# A minibinder for a GreA/GreB C-terminal domain

Target, a transcription elongation factor GreA/GreB C-terminal domain-containing protein from Eubacteriales: MSGHVLLQQHLSWLEQDLLEVSEKFFGKNQLEKSAYEEKMRAYSEQVKKHRHQLDDLSNLPVVLIQSTVTVESIEDGERMDFKIVSPSDDVALGDLEAASYLSPIGKALLLKAKNEPVEVETPQGIIQYKILKIKYS

Starting design, a 67-residue minibinder: SAFEAAFRFVRENRDRFDDEEVVRELFRLVRYLSDPIVIRQARRAGLEGELEEFAEIALEVARERFQ

Co-folded model of the target and the binder:
């Protein structure tokens, strides 16, 4: 799949996902809904800037929604492997192999490059990760 | 702990998910629990049963809002 085809399919998927998530998760809360929509449109514009760098699906330049990411904790070297998914995907709830793009790690990882340090606030404190691999499956 | 507060909130408000403020807080907690790091922390703390109960309630509330 060429990078231009991936970009077109991804942006089309994002428009449908934005409508579903906006309705499911923000509904009547117009302030949070508008903030979410603005953030997602900004994400889309940043993805377009990478359009010439999306030809190698096994080695993406930055983390995209629906990509699979391998991260390593800087403190203890522990690794995790998970897919960045829509919060509208029921799989994300309670699944160690998926992270919603609205979750702490999902938000922190979007558009980050390999080896870029990423700080994630969790209930047990701030954890620092680095990205080892980004692929689109 | 933050986990205990989240799980207590859901149990104490089980019959109040017609209240928009309660639902808004539930959605905030769902964002946390859609995170494999947070899930792993909960399981290592012995809270897997509570996590499963939370997930069931959150999915039920989400399904009702999309009818």
């Amino acid at each position: 799949m060429s990078g231009h085809v991936l970009l077109q399919q991804h942006l089309s998927w994002l428009e449908q996902d934005l409508l579903e998530v906006s309705e499911k998760f923000f509904g009547k809360n117009q302030l949070e809904k508008s903030a979410y929509e603005e953030k997602m449109r900004a994400y889309s514009e940043q993805v377009k800037k990478h359009r010439h760098q999306l030809d190698d699906l096994s080695n993406l330049p930055v983390v995209l929604i629906q990509s699979t990411v391998t991260v390593e904790s800087i403190e203890d070297g522990e690794r995790m492997d998970f897919k960045i998914v829509s919060p509208s995907d029921d799989v994300a709830l309670g699944d160690l192999e998926a992270a919603s793009y609205l979750s702490p790690i999902g938000k922190a990882l979007l558009l980050k490059a390999k080896n870029e340090p990423v700080e994630v606030e969790t209930p047990q404190g701030i954890i620092q990760y680095k990205i080892l691999k980004i692929k689109y499956s | 702990s933050a986990f205990e507060a989240a799980f207590r909130f859901v149990r104490e408000n089980r019959d109040r998910f017609d209240d928009e403020e309660v639902v808004r807080e539930l959605f905030r907690l769902v964002r946390y629990l859609s995170d494999p790091i947070v899930i792993r922390q909960a399981r290592r703390a012995g809270l897997e049963g509570e996590l499963e109960e939370f997930a069931e309630i959150a999915l039920e509330v989400a399904r009702e809002r999309f009818q």

Let's begin with the site. The target offered a hydrophobic patch built from M80, F82, L96 and I105, with acidic E78 on one side and a loop carrying T122, P123 and Q124 on another. The binder laid its third helix across this patch, while its other helices reached P123, F25 and L93. Nothing here was tested at the bench: every structure and every effect on binding was computed.

## Helix 3 and the target's strands

Round 1 tried R40Y. The binder's R40 formed a salt bridge with the target's E78 and rested against M80. In summary, the prediction was a large setback. The variant could not be placed reliably on the target, plausibly because tyrosine has no positive charge to offer E78.

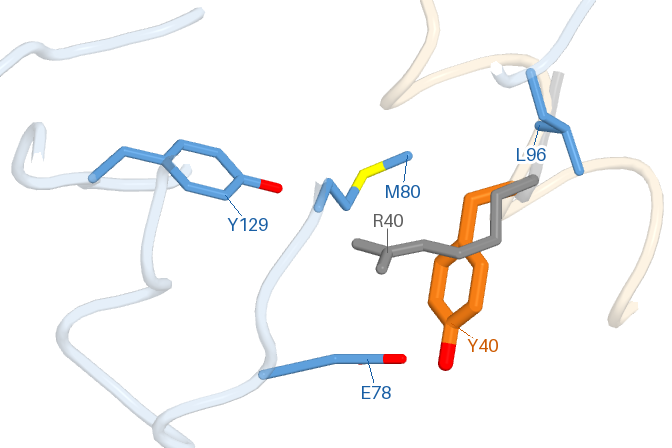
R40Y laid onto the earlier design's pose near E78 and M80, with the old side chain gray, the new one orange and target residues blue. In every panel, a dashed line is a polar contact in that particular model; the text goes by what most predictions agree on, which may be fewer bonds.

Round 2 tried Y32L+R40Y, also replacing a helix 2 tyrosine that lay against the target's P104 and P123. The pair appeared to impair predicted binding severely. Again no dependable pose emerged, and since R40Y had done that alone, we learned little about Y32L.

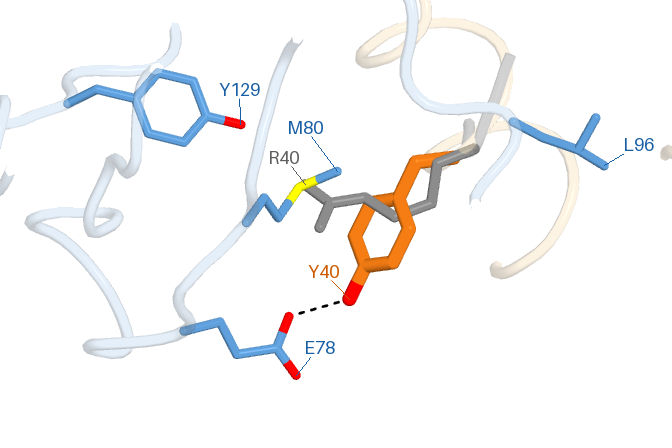
R40Y with the target's E78, M80 and Y129.

Round 3 tried Q41L, at a glutamine that hydrogen-bonded to the target's T122 and touched Q124. In this variant, predicted recognition was poorer than in the best design so far. Its placement was uncertain. Leucine is similar in size but cannot make that hydrogen bond, which may explain the loss.

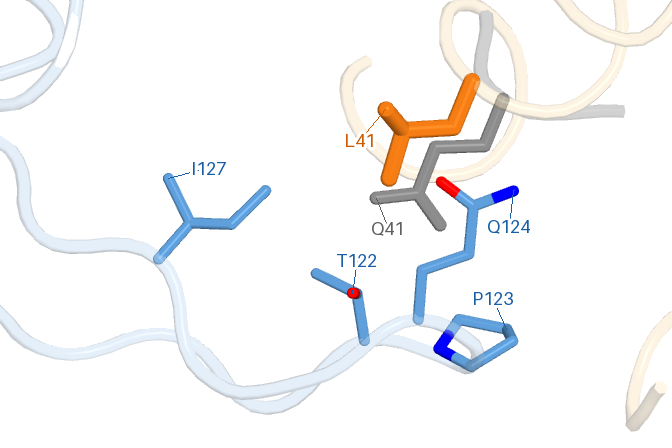
Q41L beside the target's T122 and Q124.

Round 4 replaced the same partner of T122 and Q124 with Q41F. The computed binding verdict: greatly worsened. The binder found no convincing position, perhaps because the ring added bulk while also removing the polar amide.

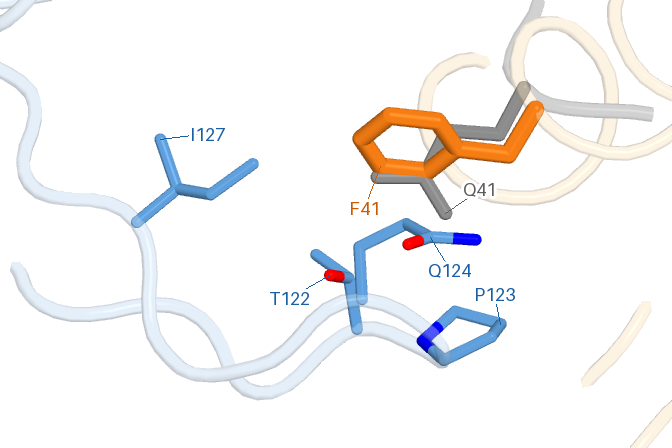
Q41F beside the target's T122, P123 and Q124.

Round 5 tried R40P+R65Y, changing the partner of E78 and a helix 4 arginine with no lasting target contact. Against the best design so far, the pair was predicted to make a much poorer binder. The complex was ill defined. Proline removes the charge and can distort a helix, although R65Y may have contributed too.

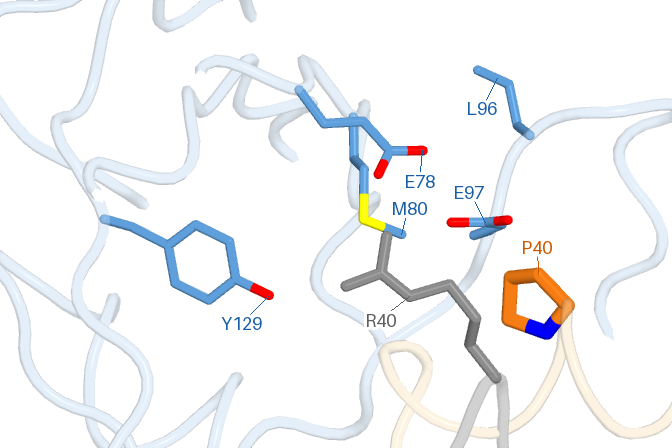
R40P near the target's E78 and M80.

Round 6 tried I37D, where the binder's isoleucine nestled against the target's I105 and Y129. Here the mutation sharply lowered predicted binding. No trustworthy pose remained; burying a carboxylate against a hydrophobic surface was the likely cost.

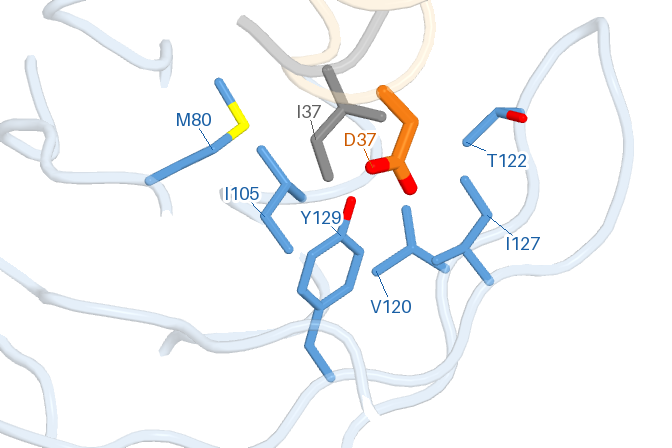
I37D laid onto the earlier design's pose, near the target's I105 and Y129.

Round 7 tried R40A, trimming the side chain that reached E78 and M80. The predicted result was a major setback. This variant also lacked a reliable placement. Alanine is small and suits helices, so bulk and distortion could not explain every loss at position 40. The common thread seemed to be the missing arginine.

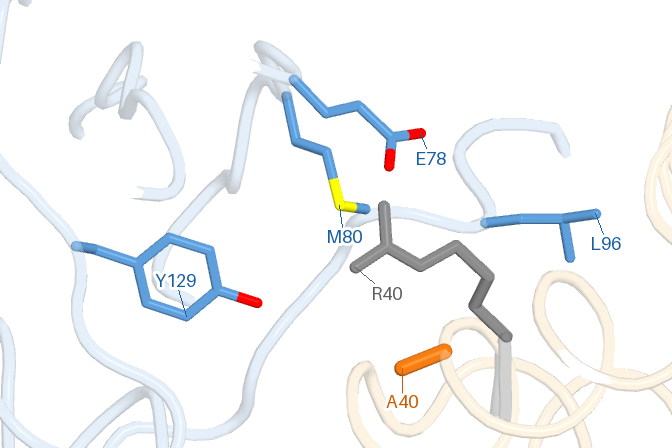
R40A with the target's E78 and M80.

## Helix 2, its loop and neighbouring helix 1

Round 8 tried F3L+S34K. The binder's F3 touched the target's P123 and Q124, and S34 made a backbone-to-backbone hydrogen bond with S100. The pair appeared to have essentially no effect on predicted binding, so we kept the starting design. L3 touched only P123. K34 kept the S100 bond and added hydrogen bonds to the backbone of P87, D89 and V91, but the binder's P36 and L59 lost contact with M80 and L93. Gains and losses may have cancelled.

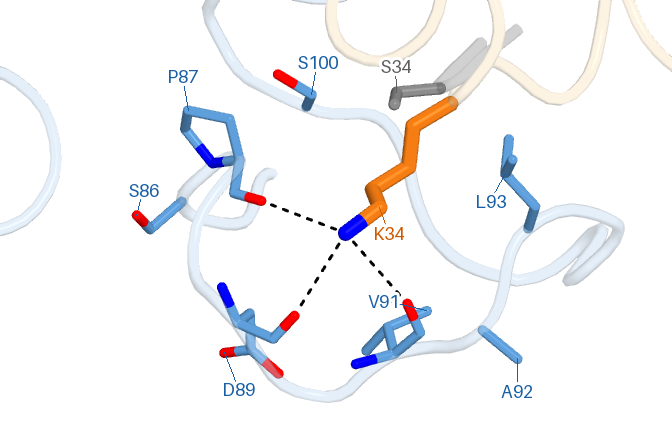
S34K among the target's P87, D89, V91 and S100.

Round 9 tried R24Y+D35I. The binder's R24 only grazed the target's N29 and E32, whereas D35, in the loop before helix 3, lay against S103, P104 and I105 and hydrogen-bonded to the I105 backbone. Predicted recognition in this variant was far poorer. Its pose was unresolved. Losing the aspartate's hydrogen bond was a likely cause, though the two mutations were not separated.

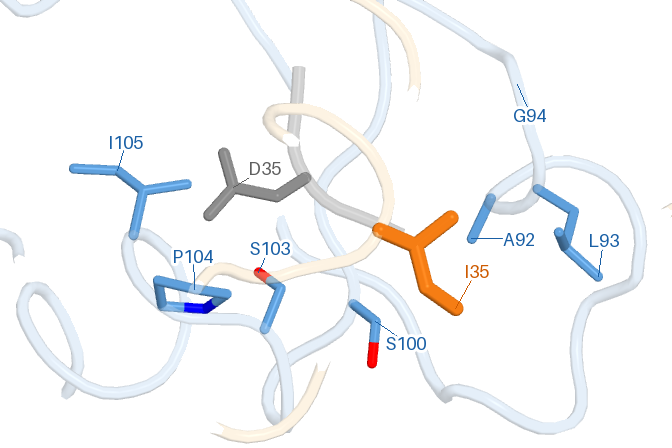
D35I laid onto the earlier design's pose, beside the target's S103, P104 and I105.

Round 10 tried Y32T, at the tyrosine touching the target's P104 and P123. The computed binding verdict: improved, and Y32T entered the best design so far. Threonine kept both proline contacts. Elsewhere, the binder's D35 gained a hydrogen bond to S103, I37 reached M80 and Q41 settled against T122, while a few contacts, including the S34 bond to S100, disappeared. The smaller side chain may have let the centre of the interface seat better.

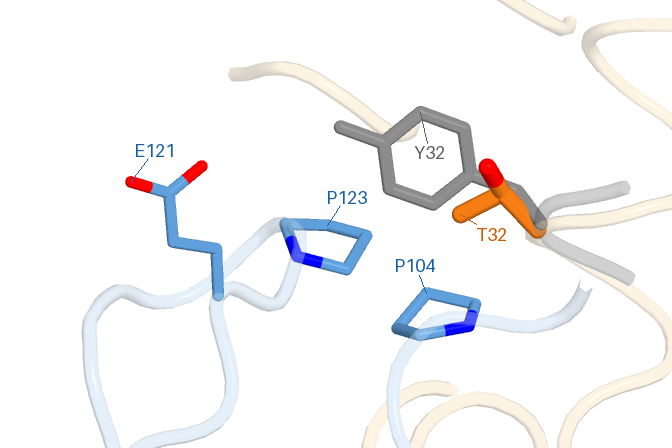
Y32T beside the target's P104 and P123.

## The rim of the interface

Round 11, now on the T32 background, tried Q41E at the glutamine engaging the target's T122 and Q124. It was predicted to leave the design a far poorer binder. Yet glutamate kept the same contacts, hydrogen bond included, so contacts did not explain the result. Perhaps a negative charge was unwelcome there. With leucine and phenylalanine also disfavoured, this position seemed to prefer a neutral, polar group.

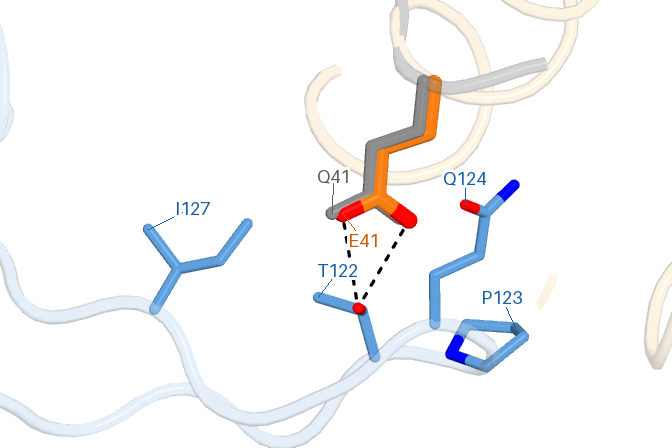
Q41E with the target's T122 and Q124.

Round 12 tried F3V, at the ring resting on the target's P123 and Q124. This mutation lowered modelled binding substantially. Valine made no persistent contact, and the binder's Q41 lost its hold on T122, although S34 gained backbone hydrogen bonds. Valine was probably too short to reach the target's loop.

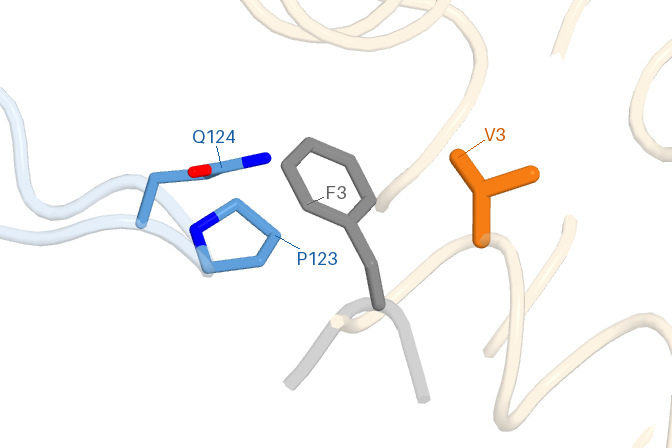
F3V near the target's P123 and Q124.

Round 13 tried R28H, at a helix 2 arginine without a regular partner on the target. The prediction, in short, was a setback. Histidine had no regular partner either, so the contacts left this unexplained.

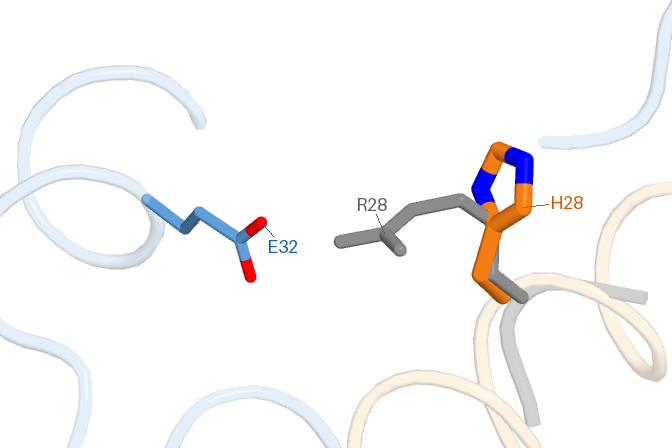
R28H with the target's E32.

Round 14 tried F66L, where helix 4 touched the target's K24. It appeared to impair predicted binding. Leucine still met K24 and the binder's F27 gained contact with F25, but Q41 no longer nestled against T122. The smaller side chain may have supported this edge less well.

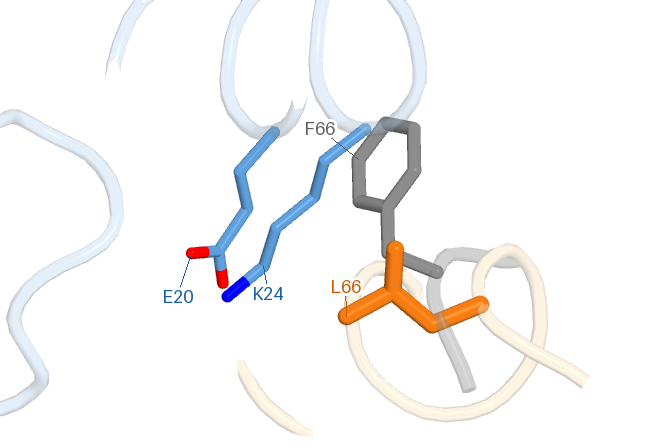
F66L near the target's E20 and K24, with the old binder laid onto the new pose.

## Around the target's L96, S103 and P123

Round 15 tried R31I+I39R. The binder's R31 touched the target's L102, and I39 touched G94 and L96. In this variant, predicted recognition improved over the best design so far, and both mutations were carried forward. I31 contacted F25, L102 and S103, while R39 retained L96. The binder's R44 gained a salt bridge with D76, though P36 lost L96. Isoleucine plausibly suited the greasy F25 and L102, and arginine the acidic surroundings, but neither could be credited alone.

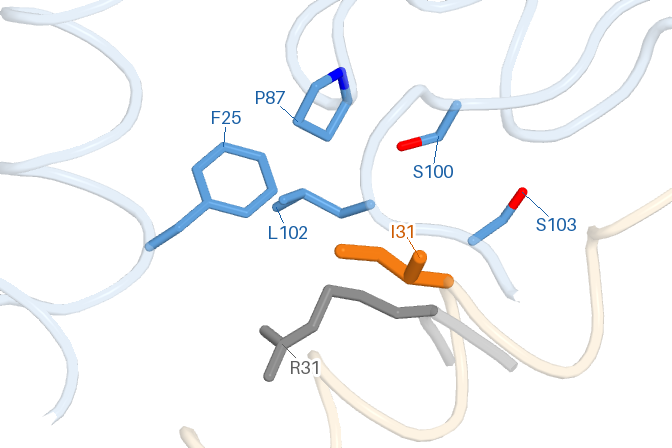
R31I among the target's F25, L102 and S103.

Round 16 tried D35A. By then the aspartate hydrogen-bonded to both the target's S103 and the I105 backbone. The verdict on predicted binding: much worse. The binder shifted, leaving A35 against F82 and T32 out of touch with P123. Those hydrogen bonds had probably held the binder in register.

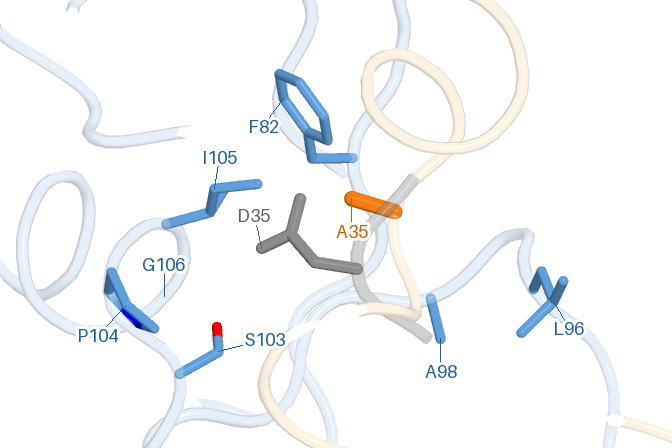
D35A with the target's F82, S103 and I105.

Round 17 tried F3L alone, again at the ring touching P123 and Q124. Against the best design so far, it was predicted to give a better binder, and it was kept. Leucine held both contacts, and the binder's R39 gained a hydrogen bond to the backbone of D95. Leucine apparently had the reach that valine lacked, with less bulk than phenylalanine. Round 8 had shown no gain, but that test included S34K and a different background.

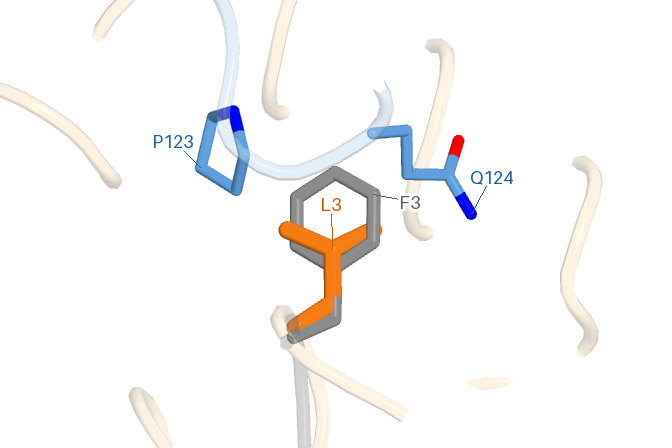
F3L against the target's P123 and Q124.

Round 18 tried D35E, lengthening the side chain bonded to S103 and I105. Here predicted binding fell steeply. Glutamate still touched S103, P104 and I105 but made neither hydrogen bond, and the binder's P36 lost I105. Charge alone was evidently insufficient; one extra carbon probably misplaced the carboxylate.

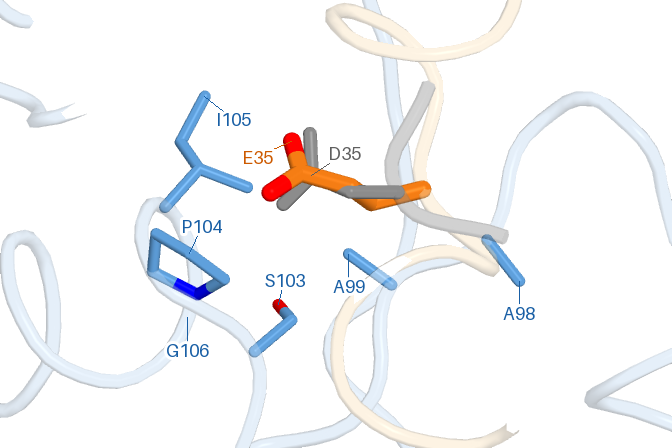
D35E beside the target's S103, P104 and I105.

## The whole interface

The best design overall carried F3L+R31I+Y32T+I39R. It was predicted to bind far better than the starting design, with a confidently modelled interface.

Its sequence: SALEAAFRFVRENRDRFDDEEVVRELFRLVITLSDPIVRRQARRAGLEGELEEFAEIALEVARERFQ

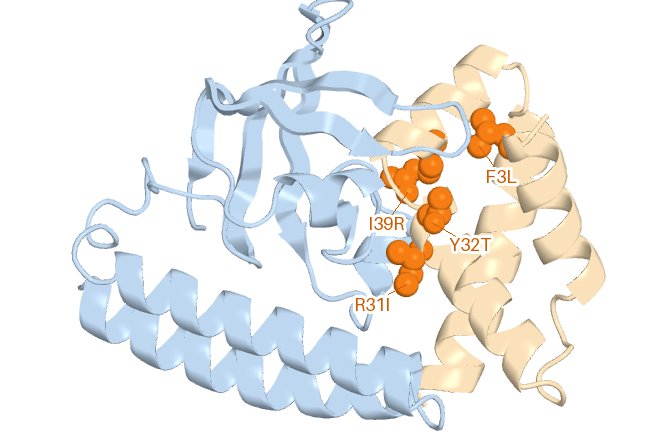
The final complex, with the target pale blue, the binder pale orange and side chains that differ from the start as orange spheres.

So what did this target want? The predictions favoured a hydrophobic centre held by well-placed polar groups. The binder's P36 and I37 covered the patch around the target's I105. Position 35 called for aspartate, bonded to S103 and the I105 backbone; position 40 for arginine, paired with E78; and position 41 for neutral glutamine, bonded to T122.

Around that centre, the predictions favoured leucine at 3 and a compact threonine at 32, both against the target's P123, and isoleucine at 31 together with arginine at 39. They also supported keeping R28 and F66. They argued against acids at 37 or 41, hydrophobic replacements at 40 or 41, a side chain as short as valine at 3, and either shortening or lengthening D35.